# Designing a minibinder for a YceI-like protein

The target is a lipid/polyisoprenoid-binding YceI-like domain-containing protein from Flavobacteriaceae.

Target sequence: MKNTYILLLCLFLTTLVSGQERFLTKTGTISFFSKLPLENIQAENSQVLSIVDATSGQMAIAILMQSFLFEKALMQEHFNENYVESDKYPKATFKGNIIDFKSIGVVEKKVQVVGMLEIHNESIEITIDALATKTADTLVMTGAFYINLSDFAVDIPSIVRNKIAQKIKISFLFNHKPYKK

Starting binder: EEEVIEVDYERDEDGRLVVTFEFIGETYTLIIYQDEDGDYRYELYDSNGNLVDDDSLLLIFDLDKDNDGTYTYFLYIRKGKHFLILEVRDRDR

Computed backbone of the complex, before any changes:
Amino acid sequence: MKNTYILLLCLFLTTLVSGQERFLTKTGTISFFSKLPLENIQAENSQVLSIVDATSGQMAIAILMQSFLFEKALMQEHFNENYVESDKYPKATFKGNIIDFKSIGVVEKKVQVVGMLEIHNESIEITIDALATKTADTLVMTGAFYINLSDFAVDIPSIVRNKIAQKIKISFLFNHKPYKK
Amino acid sequence: EEEVIEVDYERDEDGRLVVTFEFIGETYTLIIYQDEDGDYRYELYDSNGNLVDDDSLLLIFDLDKDNDGTYTYFLYIRKGKHFLILEVRDRDR
């Protein structure tokens, strides 16, 4: 009888350890910066949703374009109305994989993240370098990469085209916590 | 603070998983299915039966294959400061 209970308990415990662990943040930070002769363009979004499968390293990110904050309200208006057209395309997404995810530990490690980035209804495969650390209680990922606005069909009006950089630096900081701890 | 709910499902005439749930006082219907290529897809409907197209609503859909070969589906939903994780375990075996 006790052996039967021990066996059932062991089976119960193994089913509870199934691959339901996730790392999650609702406050991921993405910023972009473009240096121009007369005025730098800078925006930050600290409401980015990011989820990472703790077993596979699969990653999904959702970004609300209207959550990007600019220092100048007119630039924020132009960004939303004329550049990314956030009324038509309110969200950007990323879905991909963290390469060598299982090797990430408490010592900071450079890893690659490969996936599909969708902005302005255009999807481009990208490879991003990230610095990652992982503990039982956190997965921190940070890094930077560049995008070309033309790859995402972002149309810059001709009167300002020479004043706005076509290549934009994107920086990110995601401090995930366990969803299923 | 996060809210996590595990919900039961029904299957429709086409074999798709159909789940209803509440979020911020509104009832939603989630439909989960495989497309022609075998990829898992979802559709989310509001209480009026319209496909959800709320600009303020962030959604991530994901799935995991459990050790016994069944699937668990996840829908992560954010609207403002409200956040819900919906777990749907396919126990149809």

All structures here are predicted, and every binding outcome is computed from their interfaces rather than measured.

## The binder's central strands

What does the mutation R78K do? The starting design has no reliable pose, so binder Arg78, in strand 6, has no assignable partners.

Result: Predicted binding is far stronger, and this variant becomes the baseline. Lys78 packs against target Lys26 and Leu49 and hydrogen-bonds to Gln47. The charge is unchanged, so lysine's slimmer tip may simply fit better.

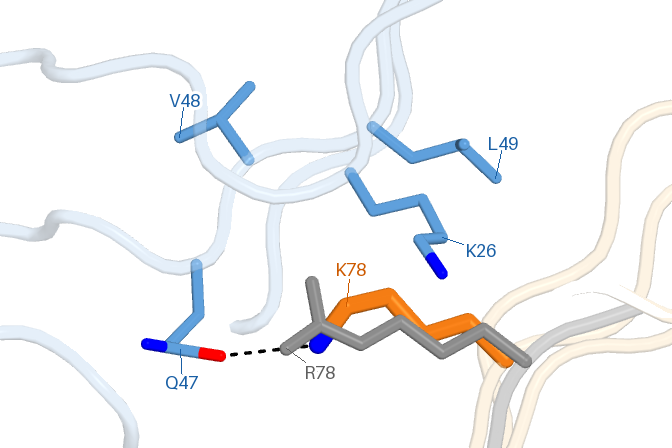
R78K beside target Lys26, Gln47 and Leu49, with the old side chain gray, the new one orange and target residues blue. Throughout, dashed lines are the polar contacts of just the one model drawn; the text counts only contacts that most of the models share.

How do E2D, D64E and K81N fare together? Binder Glu2 grazes target Leu24 and Lys26, Asp64 forms a salt bridge with target Arg22 near the like-charged Asp53, and binder Lys81 has no lasting partner.

Result: Predicted affinity is about the same, and the baseline stays. Glu64 retains both charge interactions, Asp2 has no consistent contact, and Asn81 brushes target Gln47. Preserving the salt bridge may explain the tolerance.

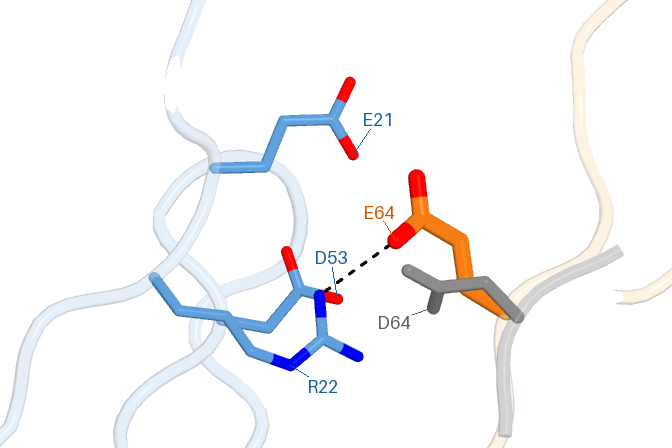
D64E with target Glu21, Arg22 and Asp53.

What happens with L58K, D64S and F74Y? Binder Leu58, in strand 5, rests on target Ala62, Ile63, Leu64 and Lys91. Binder Asp64 pairs with target Arg22, against which Phe74 also packs.

Result: The variant is predicted to bind far worse, with no reliable pose. Placing a charge on a largely nonpolar patch and removing a salt bridge are both plausible causes.

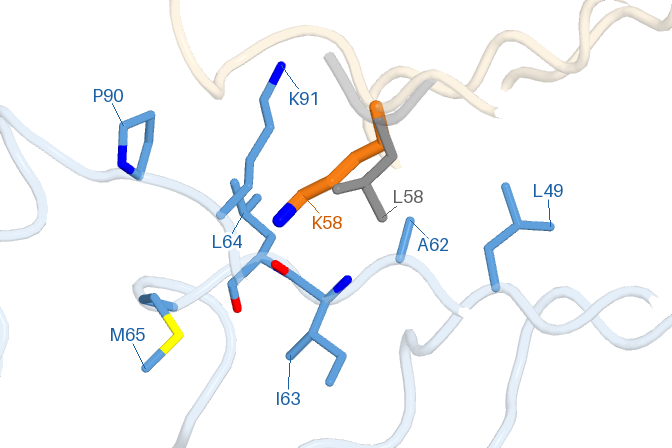
L58K laid onto the baseline pose, near target Ala62, Ile63, Leu64 and Lys91.

What about E2D, Y76F and F83W? Binder Glu2 lightly touches target Leu24 and Lys26. Binder Tyr76 hydrogen-bonds to target Arg22 and packs against Ile51, while binder Phe83, in strand 7, covers target Leu24, Lys26 and Leu49.

Result: The combination is computed to be highly unfavorable, and its placement becomes uncertain. E2D was tolerated earlier, so suspicion falls on the missing tyrosine hydroxyl or the bulkier tryptophan.

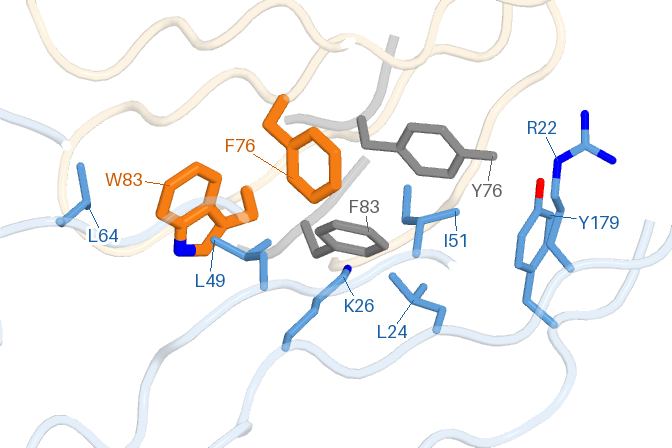
F83W and Y76F with target Arg22, Leu24, Lys26, Leu49 and Ile51.

How does F83W fare alongside D64P and F74R? Binder Phe83 lies on target Leu24, Lys26 and Leu49, and binder Asp64 and Phe74 both meet target Arg22.

Result: Predicted affinity decreases sharply, and no dependable pose emerges. Proline may disrupt strand 5 while removing its salt bridge, and Arg74 could repel target Arg22. Tryptophan's own effect remains unresolved.

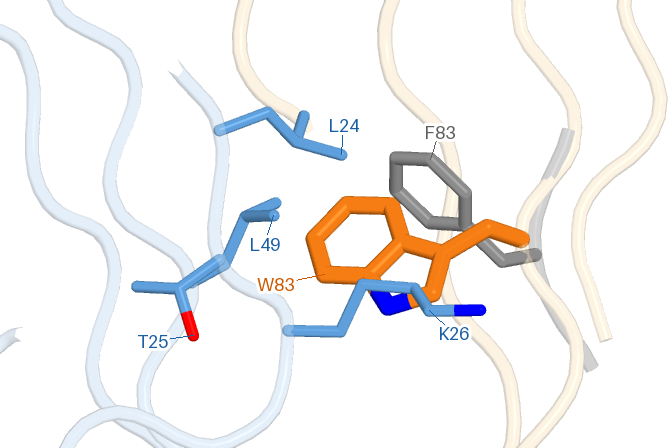
F83W laid onto the baseline pose, beside target Leu24, Lys26 and Leu49.

What follows from L58E, I60D and L63I, all in strand 5? Binder Leu58 contacts target Ala62, Ile63, Leu64 and Lys91. Binder Ile60 contacts target Leu49, Ile51, Ala60, Ile61 and Ala62, whereas binder Leu63 only skims target Arg22.

Result: Predicted binding is far weaker, without a trustworthy pose. Burying two acids against nonpolar side chains probably costs too much, since each must shed its surrounding water.

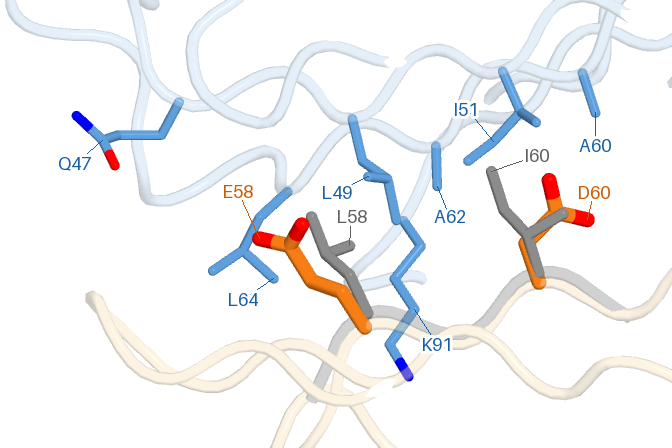
I60D and L58E laid onto the baseline pose, near target Leu49, Ile51, Ala62 and Leu64.

## The loops and neighboring strand positions

What is the effect of D55S, D62E and R89K? Binder Asp55, in a loop, leans on target Pro90, binder Asp62 forms a salt bridge with target Arg22, and binder Arg89 has no regular contact.

Result: Predicted binding is essentially unchanged, so the baseline stands. Ser55 and Glu62 keep the same partners, and Lys89 remains unengaged. Binder Glu87 loses its salt bridge to target Lys181, suggesting that this pair is dispensable.

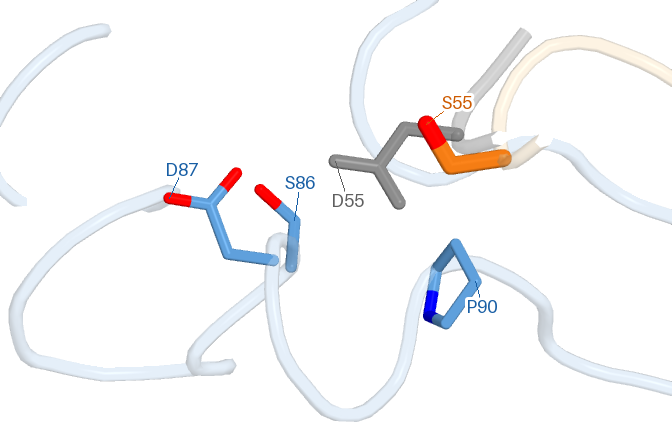
D55S with target Ser86, Asp87 and Pro90.

What do D55Y, T72D and F74T bring? Binder Asp55 contacts target Pro90, Thr72 just reaches target Lys181, and Phe74 lies against target Arg22.

Result: This variant is predicted to bind much worse and has no convincing pose. Tyr55 might crowd its site, or Thr74 might lose the ring's packing without replacing it, but the effects cannot be separated.

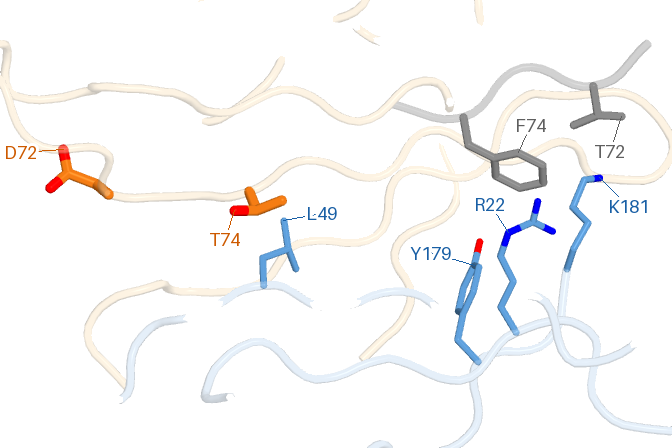
F74T and T72D laid onto the baseline pose, near target Arg22, Tyr179 and Lys181.

What does E6D do alone? Binder Glu6 sits in a loop, in marginal contact with target Lys181.

Result: Predicted affinity decreases steeply, and the pose becomes unreliable. The faint contact does not explain so large a response to shortening an acid by one carbon.

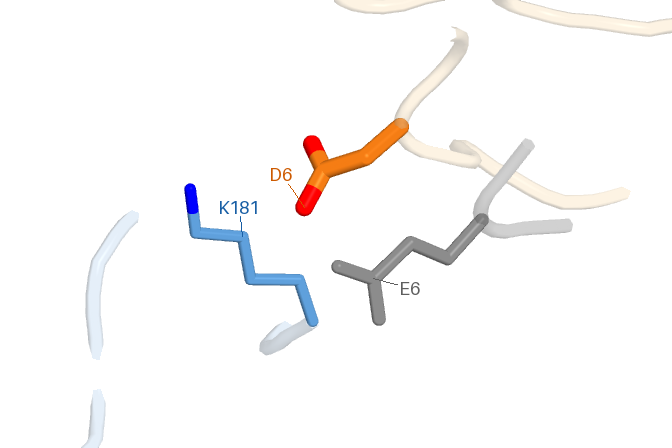
E6D beside target Lys181.

How do E1K, L57V and D62E combine? Binder Glu1 brushes target Lys26, the backbone of binder Leu57 hydrogen-bonds to target Lys91, and binder Asp62 pairs with target Arg22.

Result: Predicted binding is much weaker, and the binder shifts. Lys1 has no stable partner, Val57 only grazes target Lys91, and Glu62 leaves target Arg22 to skim Gln58.

Binder Phe74 gains target Ile51, Tyr76 gains target Leu49, and Glu87 pairs with target Arg22. However, binder Leu58 loses target Ile63, and binder Ile60 loses target Ile51 and Ile61, which may outweigh those gains. D62E was tolerated before, pointing toward the other mutations or the combination.

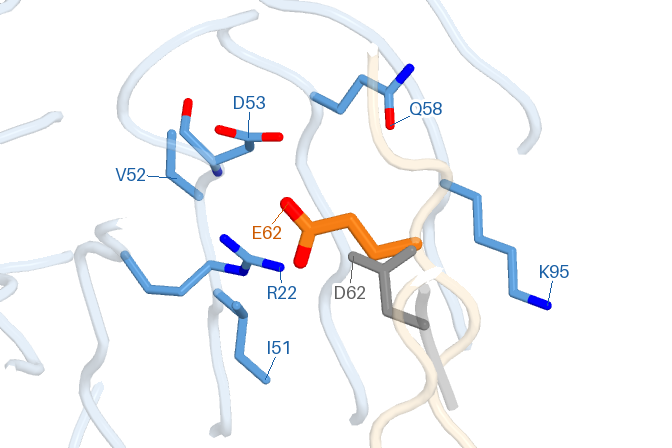
D62E with target Arg22, Ile51, Asp53 and Gln58.

Does L63V change anything? Binder Leu63, in strand 5, makes only glancing contact with target Arg22.

Result: Predicted affinity holds about level, and the baseline is retained. Val63 has no persistent target contact, so the original one probably contributed little.

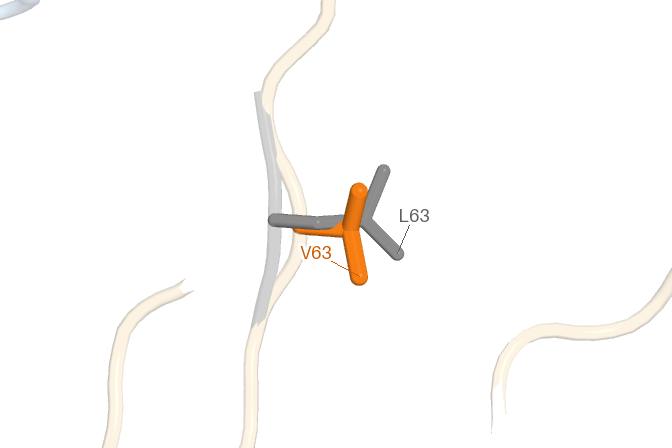
L63V with the old binder laid onto the new pose and no target residue close enough to be drawn.

## The aromatic contacts and the rim

What happens with V4Y? Binder Val4, in the N-terminal loop, packs against target Tyr179.

Result: The mutation is computed to be strongly unfavorable, leaving no credible pose. A tyrosine ring may be too large for the space that valine fills.

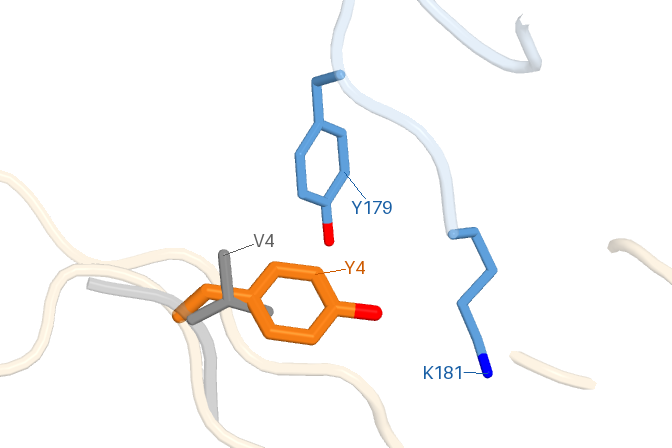
V4Y laid onto the baseline pose, near target Tyr179 and Lys181.

How does F83G fare? Binder Phe83 spreads its ring across target Leu24, Lys26 and Leu49.

Result: The variant is predicted to bind far worse, with its position on the target unresolved. Glycine removes that packing surface and may also loosen strand 7.

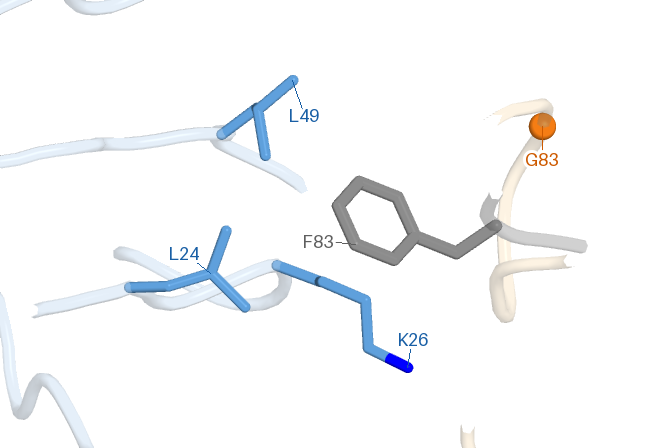
F83G laid onto the baseline pose, beside target Leu24, Lys26 and Leu49.

What comes of D55E, F61L and F74W? Binder Asp55 touches target Pro90 and Phe74 touches target Arg22, while binder Phe61 has no consistent target partner.

Result: Predicted affinity decreases greatly, and no firm pose remains. Larger side chains at 55 and 74 could crowd the interface, or Leu61 could disturb the binder's own packing.

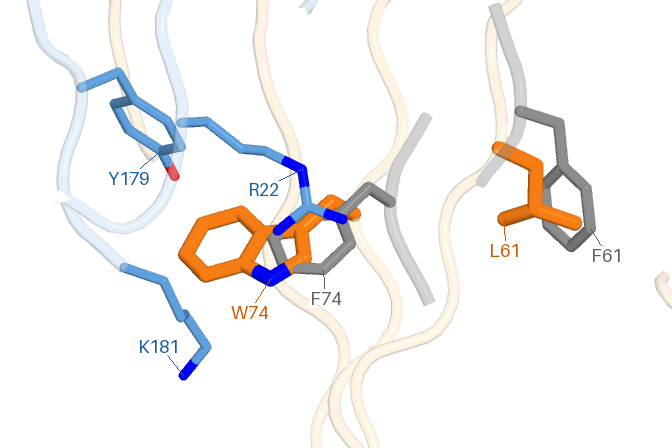
F74W and F61L laid onto the baseline pose, near target Arg22, Tyr179 and Lys181.

What does L57S do? Binder Leu57, in the loop before strand 5, hydrogen-bonds to target Lys91 through its backbone.

Result: Predicted binding is far weaker, with no reliable pose. Serine has the same backbone, so the contact alone does not explain this. Leucine may help shape the loop, which would also fit the bond's loss in the Val57 variant.

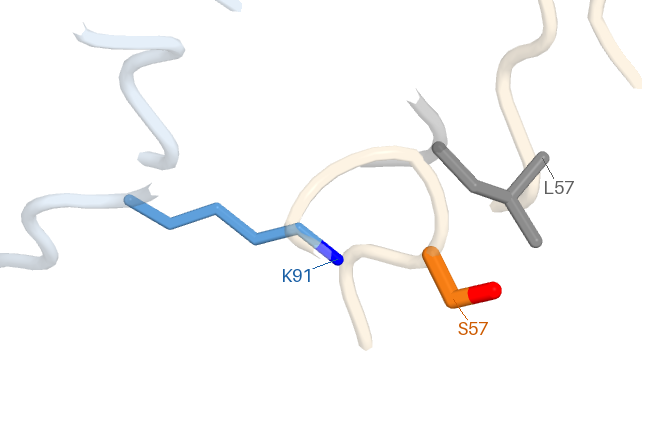
L57S laid onto the baseline pose, beside target Lys91.

How do D62I, F74D and E87R fare together? Binder Asp62 forms a salt bridge with target Arg22, and binder Phe74 packs against that arginine. Binder Glu87 hydrogen-bonds to target Tyr179 and meets Lys181 through packing and a salt bridge.

Result: Predicted affinity increases, and this variant becomes the baseline. Ile62 packs against target Arg22 and Ile51, while Asp74 takes over the salt bridge to Arg22. Arg87 still rests on target Lys181 but brings a like charge near Arg22. Binder Glu2 now packs against target Leu24 and Tyr179.

Moving the acid to 74 may free position 62 for nonpolar packing while keeping target Arg22 paired. The other replacements tried at 74 could not supply that charge, although no variant isolates its contribution.

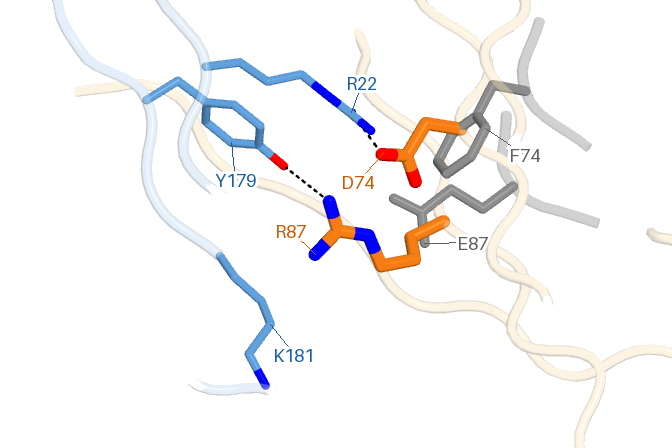
E87R and F74D with target Arg22, Tyr179 and Lys181.

## The whole interface

The best design carries R78K, D62I, F74D and E87R. It is predicted to bind far better than the start, with a confidently modelled interface.

Final binder: EEEVIEVDYERDEDGRLVVTFEFIGETYTLIIYQDEDGDYRYELYDSNGNLVDDDSLLLIFILDKDNDGTYTYDLYIKKGKHFLILRVRDRDR

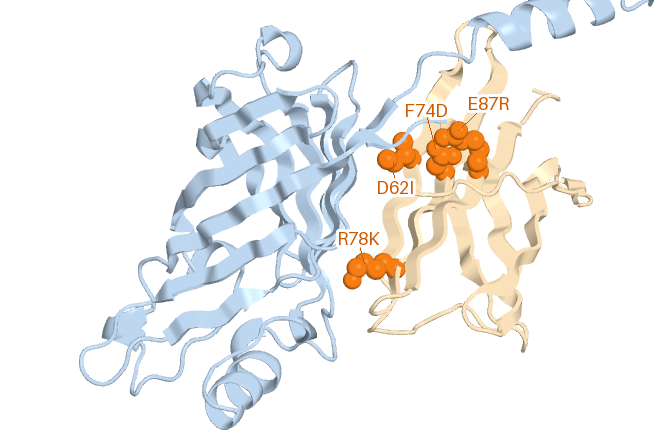
The final complex, with the target pale blue, the binder pale orange and side chains that differ from the start shown as orange spheres.

The predictions favor a nonpolar center, with binder Leu58, Ile60 and Ile62 covering the target surface around Leu49, Ile51, Ala62 and Leu64. Next to it, they favor binder Phe83 over target Leu24, Lys26 and Leu49, and lysine at binder position 78 to reach target Gln47.

Around target Arg22, the favored arrangement has acids at binder positions 64 and 74 and a hydrogen bond from Tyr76. At the rim, it keeps compact Val4 against target Tyr179, Glu2 paired with target Lys26, and Leu57 in the loop that meets target Lys91. Position 63 tolerates valine.

The predictions argue against tyrosine at binder position 4, aspartate at 6, serine at 57 and glycine at 83, each tested alone. They also caution against charges at 58 and 60, removing the acid at 64 and enlarging the ring at 83, though that evidence comes only from combined mutations.